# Substitutions in an antibody Fv against YlxP-like protein

Target, YlxP-like protein: MWIGWIEFDILLGDVQSLKEKRSVVRPLIAEVKRRFDVSVAEVGDHDQYRRTRLGVGLVAADRAHLVEVLAAVERLVAARPEIELLSARQRELHSED

Starting Fv, numbered sequentially along each chain: VH: QVQLQESGPGLVKPSETLSLTCTVSGFSVSKYDLHWVRQAPGKGLEWLGVISQDEPPYYNTPFTSRLTISVDTSKNQFSLKLSSVTAADTAVYYCARLYKHVLDHWGQGTLVTVSS VL: EIVLTQSPDFQSVTPKEKVTITCRASQSVEKFLHWYQQKPDQSPKLLIKHASTLDSGIPSRFSGSGSGTDFTLTINSLEAEDAATYYCQQGLSARLTFGQGTKLEIK

In silico complex, binder last:
């Protein structure tokens, strides 16, 4: 079994309140969950107006499929016009490692 | 006209829960970040926490275990509860609205005294 | 936590003099540094937002400057009603901090 995740460091532009931040971040999370069978959460920078960290994870039998899904998630996130993707850190682990 | 007003008991016994409500007019509590700040007699301003509707509140670190901030959109109010109070919690408590990074409107403040 | 240190803690001043209050942040807050005036038994009042922008209705004798870690509030010609305590506040994030305050008294 393969377990994989990707962590995004995201810049949100001219966000000026937590209310405004949620209006950008929540639709992004919802779209990732709608498009992919993955787990998604904010994992850092919760109190920062212009920064967030998103974590995305899944399990798969096949490493190639896992990597393909994570790459597709990255393309979706990077294409969002209201955000700037600063970094993406992908990891995977086989259950017997 | 934007207004905020704190209300609640002015005297609280040690070890009990301090409970305050901020009633607002001229804006909706659902559209702004809402803050609580306090000031002990003769001391400076101390930030307590923030709430935005549909999000978990964020609390100042020393208060994380004792502080609860909540919002009631149907009453256009937001609230503060501080448990296990001591004399060190005697202060004027302010509610305030965030607009573009600043607390642009404040309530008049309410003094809460913790005493037997 | 971002610590804001104001200087001086207290100043007794003569009317019509220029007054300068400083605020130093323990790390960069960019331009998200704001100044409040608090008179006895009143809530704080916003004076200056984003380091240098006067809030609506604030007299032009007040000005602010700075960015990053070092900020200054200036009162060019002090008037009697300016006797108050002044606080800086950083709003870089949702977790706010205030300076310890600067009390101005009229001589």

All structures and binding effects here are computed predictions, not experimental measurements.

## VH p.Glu55Gly

Problem: What happens when VH p.Glu55Gly removes an acidic side chain from CDR-H2?

Solution: The variant is expected to be a stronger binder and becomes the template, the design on which further substitutions are made. VH Glu55 lies against target Arg22 and forms salt bridges with it and Arg26, whereas glycine only grazes them. Losing these contacts does not explain the gain.

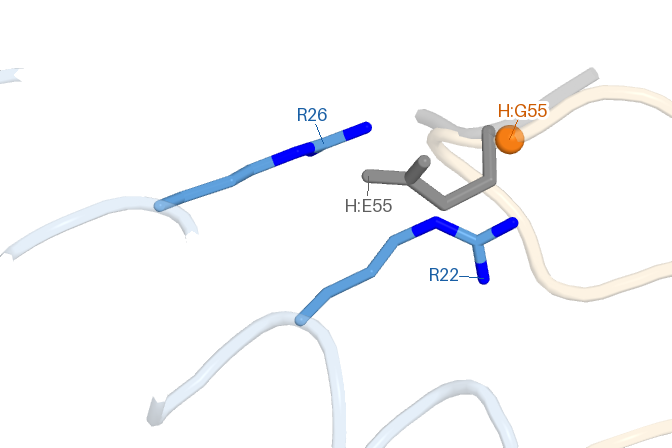
VH p.Glu55Gly, with the old side chain in gray, the new residue in orange, and target Arg22 and Arg26 in blue. Here and below, any dashes link polar atoms that lie close in one sampled model; the discussion ignores those that don't recur across predictions.

## VH p.Asp33Asn

Problem: VH p.Asp33Asn turns a CDR-H1 carboxylate into an amide. How does the variant fare?

Solution: The substitution is predicted to be very harmful, so the template stays. VH Asp33 rests against target Ser17 and Leu18 and hydrogen-bonds to the backbone of Leu18 and Lys19. With asparagine, the Fv cannot be placed reliably. A carboxylate can accept bonds from backbone NH groups through both oxygens, which an amide probably cannot match.

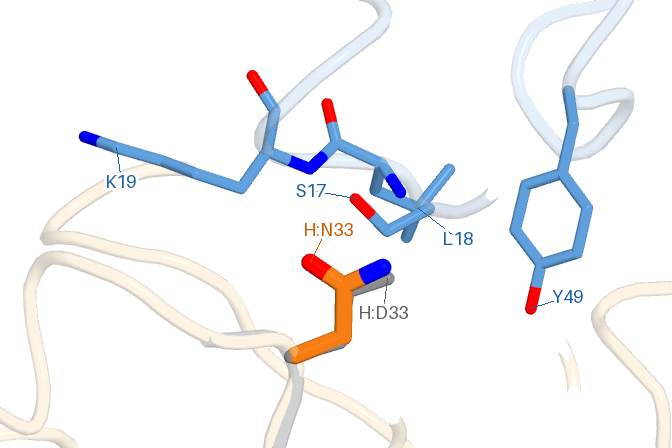
VH p.Asp33Asn laid onto the template's pose, with target Ser17, Leu18 and Lys19.

## VH p.Lys31Asp and p.Gly55Arg

Problem: What follows from pairing VH p.Lys31Asp in CDR-H1 with p.Gly55Arg in CDR-H2?

Solution: The pair is predicted to be helpful, and both are carried forward. VH Arg55 reaches target Leu18 and Lys21 and forms a salt bridge with Glu42, which may outweigh the like charge of Lys21. VH residue 31 only brushes target Lys19, before and after.

Nearby, VH Ser52 gains contact with target Leu18 and a hydrogen bond to the Lys19 backbone, and VH Asp54 pairs with target Arg22. Backbone hydrogen bonds from VH Ser30 and Asp54 disappear, as does contact between VL Phe32 and target Arg50. Neither substitution can be credited alone.

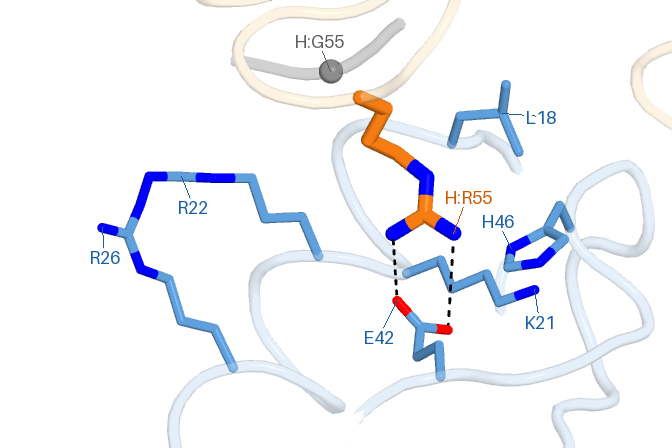
VH p.Gly55Arg with target Leu18, Lys21, Arg22 and Glu42.

## VH p.Tyr58Phe

Problem: VH p.Tyr58Phe removes a hydroxyl from CDR-H2. What is the effect?

Solution: It is predicted to be harmless but no improvement, and the template keeps tyrosine. Both rings lie against target His46 and Asp47, and phenylalanine also meets Leu18. The hydroxyl appears dispensable.

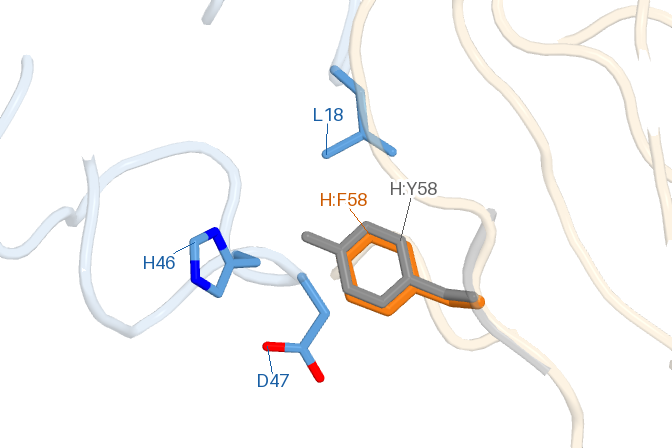
VH p.Tyr58Phe with target Leu18, His46 and Asp47.

## VH p.Tyr58Lys

Problem: How does VH p.Tyr58Lys, at the same position, compare with the template?

Solution: This variant is expected to be a much weaker binder and is set aside. Tyrosine covers target His46 and Asp47, but with lysine no dependable complex emerges. A flexible, charged chain seems a poor replacement for a flat ring.

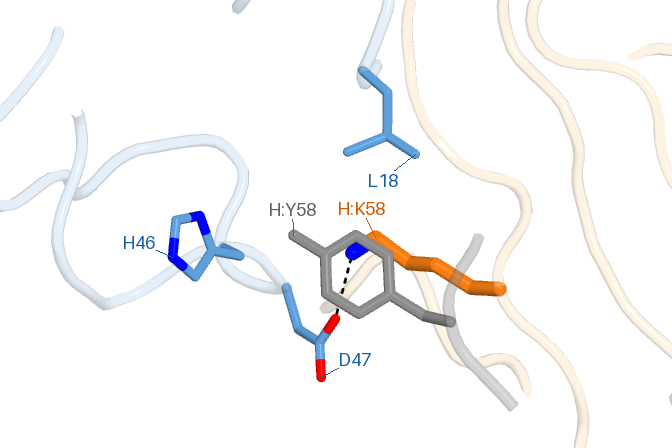
VH p.Tyr58Lys with target Leu18, His46 and Asp47.

## VH p.Arg55Asn

Problem: What does VH p.Arg55Asn do by making this CDR-H2 residue short and neutral?

Solution: The substitution is predicted to be harmful, so arginine stays. Asparagine only skims target Leu18 and Arg22, giving up the packing against Leu18 and Lys21 and the salt bridge to Glu42. VH Asp54 also loses its bridge to target Arg22. Arginine's reach and charge probably both contribute.

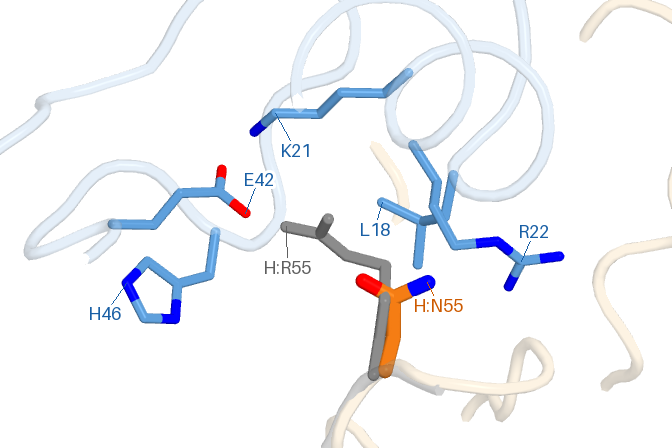
VH p.Arg55Asn with target Leu18, Lys21, Arg22 and Glu42.

## VL p.Ser93Asp

Problem: VL p.Ser93Asp puts a negative charge in CDR-L3. What is the result?

Solution: A stronger binder is expected, and this becomes the template. Like serine, VL Asp93 sits against target Gln48 and hydrogen-bonds through its own backbone to target Tyr49. Its side chain adds a bond to the backbone of that tyrosine, plausibly fastening the two loops together.

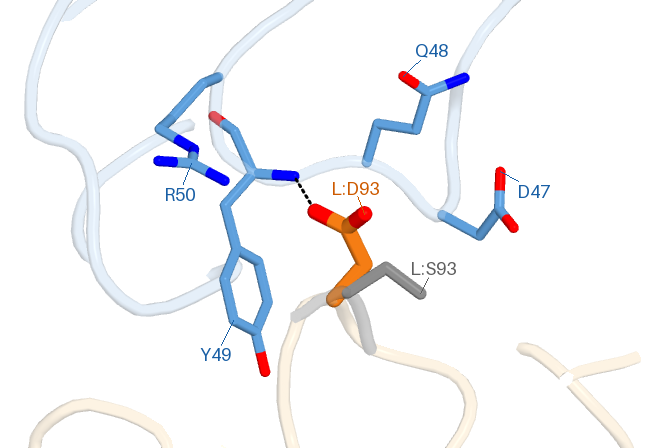
VL p.Ser93Asp with target Gln48, Tyr49 and Arg50.

## VH p.Tyr58Ile and VL p.Glu30Ile

Problem: How do VH p.Tyr58Ile in CDR-H2 and VL p.Glu30Ile in CDR-L1 fare together?

Solution: They are predicted to be very harmful, and neither is kept. In the template, VH Tyr58 leans on target Asp47 and VL Glu30 forms a salt bridge with target Arg50. The variant's position on the target is uncertain. Losing the ring is a plausible cause, given the lysine result, but the two effects are not separated.

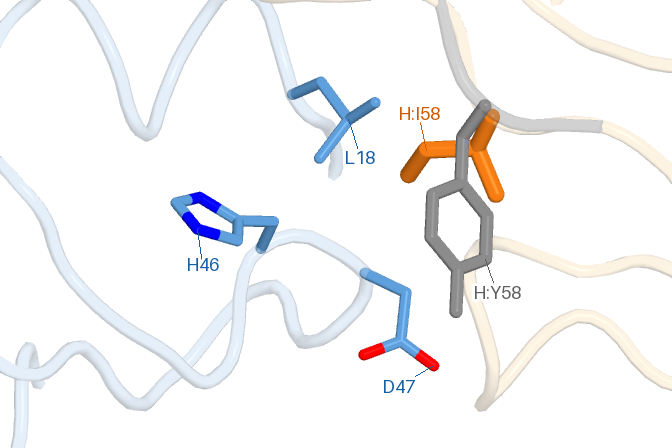
VH p.Tyr58Ile laid onto the template's pose, with target Leu18, His46 and Asp47.

## VH p.Val50Phe and p.Leu98Asp

Problem: What comes of combining VH p.Val50Phe in CDR-H2 with p.Leu98Asp in CDR-H3?

Solution: The result is expected to be a far weaker binder, and the template stands. VH Val50 and Leu98 contact target Leu18 and Ser17, respectively, and replacing them leaves no trustworthy binding mode. The ring may crowd the site, the carboxylate may be costly to bury, or both.

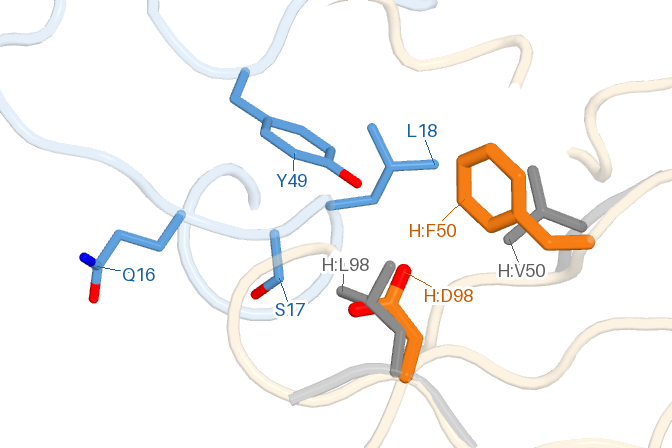
VH p.Val50Phe and p.Leu98Asp laid onto the template's pose, with target Ser17 and Leu18.

## VH p.Tyr32Asp, VH p.His101Asn and VL p.Leu92Phe

Problem: This variant carries VH p.Tyr32Asp in CDR-H1, VH p.His101Asn in CDR-H3 and VL p.Leu92Phe in CDR-L3. How does it compare?

Solution: The set is predicted to be helpful, and all three enter the template. Where leucine hardly reaches target Arg50, VL Phe92 lies against it and adds a hydrogen bond from its own backbone. Aromatic rings generally suit arginine's flat, cationic group. VH Asn101 stays against target Gln16, bonding to that residue's backbone by side chain instead of main chain, but loses histidine's contact with target Tyr49. VH residue 32 remains at the fringe of target Lys19.

Elsewhere, VL Phe32 gains target Gln16 and Arg50 as partners, and the VH Asp31 backbone bonds to target Lys19. Links from VH Ser52, VH Lys100 and VL Glu30 to target Lys19, Gln16 and Arg50, respectively, are lost. Each substitution's share is unknown.

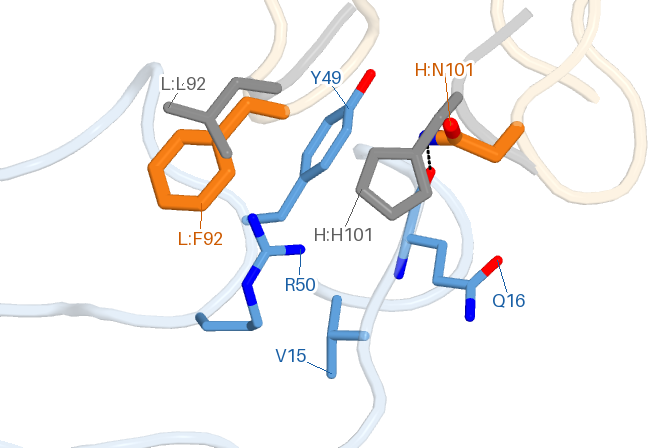
VH p.His101Asn and VL p.Leu92Phe with target Gln16, Tyr49 and Arg50.

## VL p.Phe32Leu

Problem: VL p.Phe32Leu makes an aromatic CDR-L1 residue aliphatic. What follows?

Solution: A weaker binder is expected, so phenylalanine remains. Leucine keeps the contact with target Gln16 but not with Arg50. That arginine also loses its hydrogen bond to VL Phe92 and its salt bridge to VL Asp93, pairing with VL Glu30 instead. The ring may hold it in place for CDR-L3.

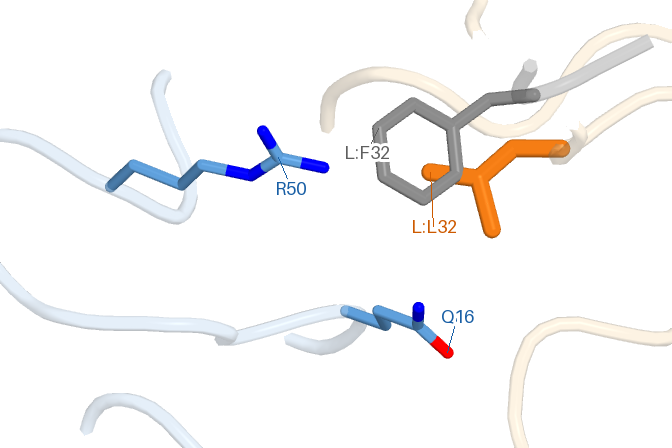
VL p.Phe32Leu with target Gln16 and Arg50.

## VH p.Ser52Arg, VH p.Arg55Trp and VL p.Phe32Val

Problem: What happens with VH p.Ser52Arg and p.Arg55Trp in CDR-H2, plus VL p.Phe32Val in CDR-L1?

Solution: The combination is predicted to be very harmful and is dropped. It replaces the small VH Ser52 beside target Leu18, the VH Arg55 that bridges to target Glu42, and the VL ring against target Gln16 and Arg50. No reliable complex results, so crowding and lost contacts are only possible explanations.

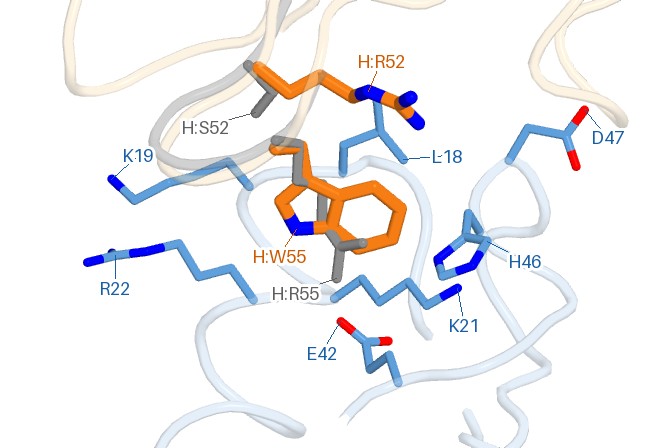
VH p.Ser52Arg and p.Arg55Trp laid onto the template's pose, with target Leu18, Lys21 and Glu42.

## VL p.Asp93Ser and p.Ala94Ile

Problem: VL p.Asp93Ser and p.Ala94Ile alter neighbors in CDR-L3. What is their joint effect?

Solution: The variant is expected to be a weaker binder and is not adopted. VL Ser93 bonds to the target Asp47 backbone but gives up aspartate's contacts with target Gln48, Tyr49 and Arg50. VL Ile94 keeps alanine's packing against target Leu18, Asp47 and Tyr49 and its backbone bond to Asp47, and adds Gln48.

VH Tyr58 trades target His46 and Asp47 for a hydrogen bond to Asp45, while VL Glu30 and Phe92 gain target Arg50 and Gln48, respectively. The earlier serine comparison points to the lost aspartate, though isoleucine's effect is not isolated.

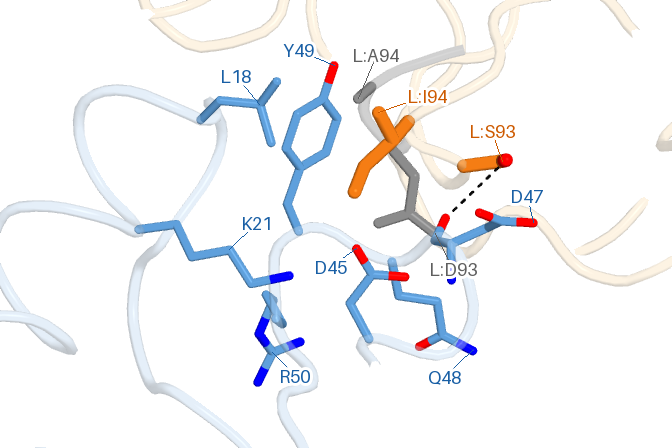
VL p.Asp93Ser and p.Ala94Ile with target Leu18, Asp47, Gln48, Tyr49 and Arg50.

## VH p.Ser30Gly

Problem: How does the design respond when VH p.Ser30Gly removes a CDR-H1 side chain?

Solution: The substitution is predicted to be harmless, with no clear benefit, and the template is unchanged. Serine has no consistent target contact and glycine only grazes target Arg22, so little seems to be at stake.

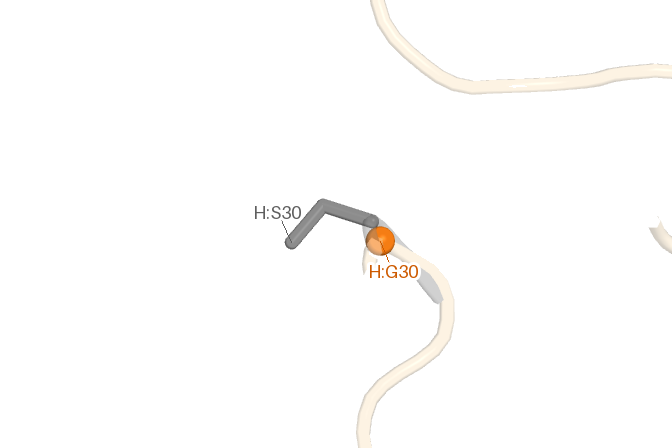
Close-up of VH p.Ser30Gly.

## VH p.Asp33Ser

Problem: VH p.Asp33Ser exchanges a CDR-H1 carboxylate for a hydroxyl. What is the outcome?

Solution: A much weaker binder is expected, and aspartate stays. The template's bonds to the target Leu18 and Lys19 backbone give way to an uncertain binding mode. Serine and asparagine are both polar, so polarity alone appears insufficient here.

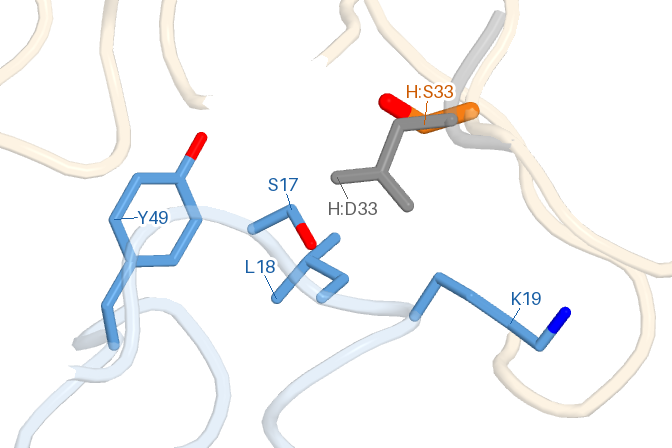
VH p.Asp33Ser laid onto the template's pose, with target Ser17, Leu18 and Lys19.

## VH p.Asp33Asn, VL p.Phe32Leu and VL p.Asp93Ser

Problem: How do VH p.Asp33Asn, VL p.Phe32Leu and VL p.Asp93Ser behave in one variant?

Solution: Together they are predicted to be very harmful, and none is retained. They alter both the grip on the target Leu18 and Lys19 backbone and the contacts around target Arg50, and the Fv finds no convincing placement. The VH substitution may suffice, given its large effect alone on an earlier template.

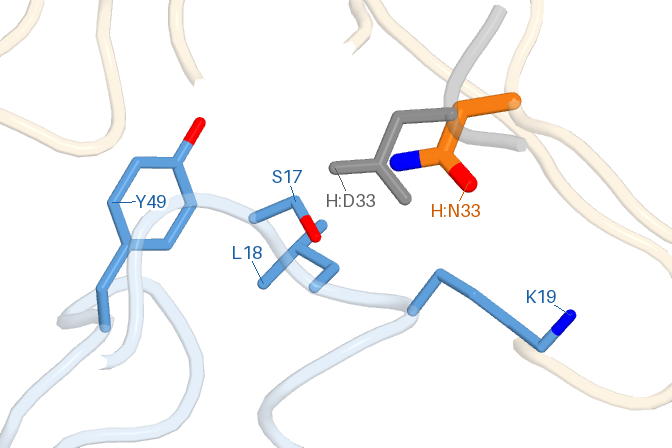
VH p.Asp33Asn laid onto the template's pose, with target Ser17, Leu18, Lys19 and Tyr49.

## VL p.Asp93Glu

Problem: VL p.Asp93Glu lengthens a CDR-L3 acid by one methylene. What does that do?

Solution: It is predicted to be harmful, so the template keeps aspartate. Glutamate hydrogen-bonds to target Gln48 but loses the bonds to Tyr49 and the bridge to Arg50, and brings its charge near target Asp47. VH Arg55 and Tyr58 lose contact with target Leu18, and VH Tyr58 also loses its bond to the target His46 backbone. Length seems to matter as well as charge.

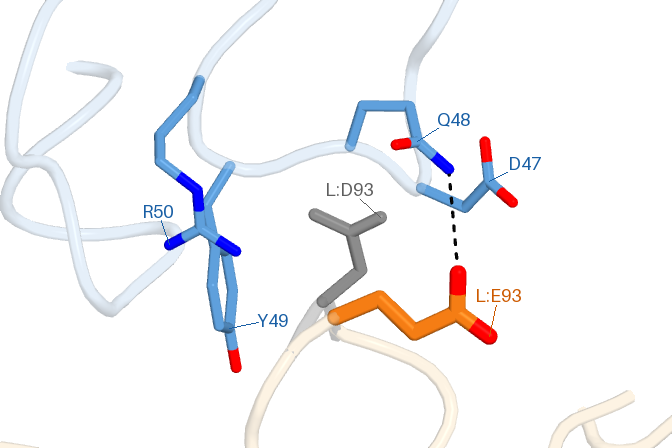
VL p.Asp93Glu with target Asp47, Gln48, Tyr49 and Arg50.

## The resulting design and what this target wants

The best design overall is the last template, which is expected to be a much stronger binder than the start. It carries VH p.Lys31Asp, p.Tyr32Asp, p.Glu55Arg and p.His101Asn, with VL p.Leu92Phe and p.Ser93Asp.

Its sequence: VH: QVQLQESGPGLVKPSETLSLTCTVSGFSVSDDDLHWVRQAPGKGLEWLGVISQDRPPYYNTPFTSRLTISVDTSKNQFSLKLSSVTAADTAVYYCARLYKNVLDHWGQGTLVTVSS VL: EIVLTQSPDFQSVTPKEKVTITCRASQSVEKFLHWYQQKPDQSPKLLIKHASTLDSGIPSRFSGSGSGTDFTLTINSLEAEDAATYYCQQGFDARLTFGQGTKLEIK

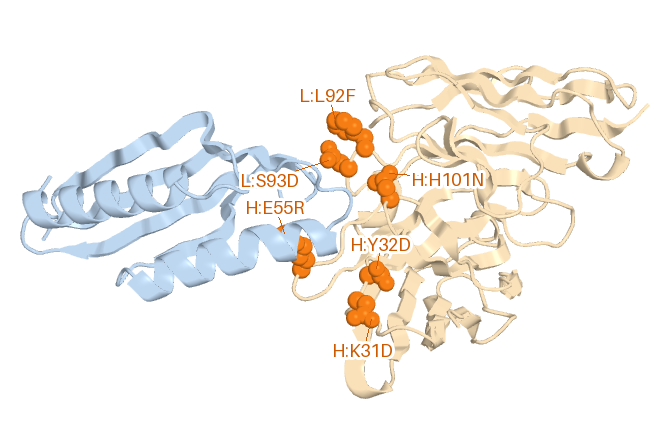
The whole final complex, with the target pale blue, the binder pale orange and side chains that differ from the start as orange spheres.

At the start of the target helix bearing Leu18 and Lys19, the predictions strongly favor VH Asp33 as a hydrogen-bond partner for the backbone. They also favor a long, positive side chain at VH 55 to reach target Glu42, and an aromatic ring at VH 58 against target His46 and Asp47. VH Val50, Ser52 and Leu98 and VL Ala94 fit around target Ser17 and Leu18. Added bulk or charge there looks unfavorable, although that evidence comes only from combined substitutions.

Along the target loop leading to Arg50, the predictions favor a short acid at VL 93 and an aromatic ring at VL 32, with VL Phe92 supported only as part of a set. They weigh against neutralizing VH Asp33, removing the rings at VH 58 or VL 32, shortening VH Arg55 to asparagine, and lengthening or neutralizing VL Asp93.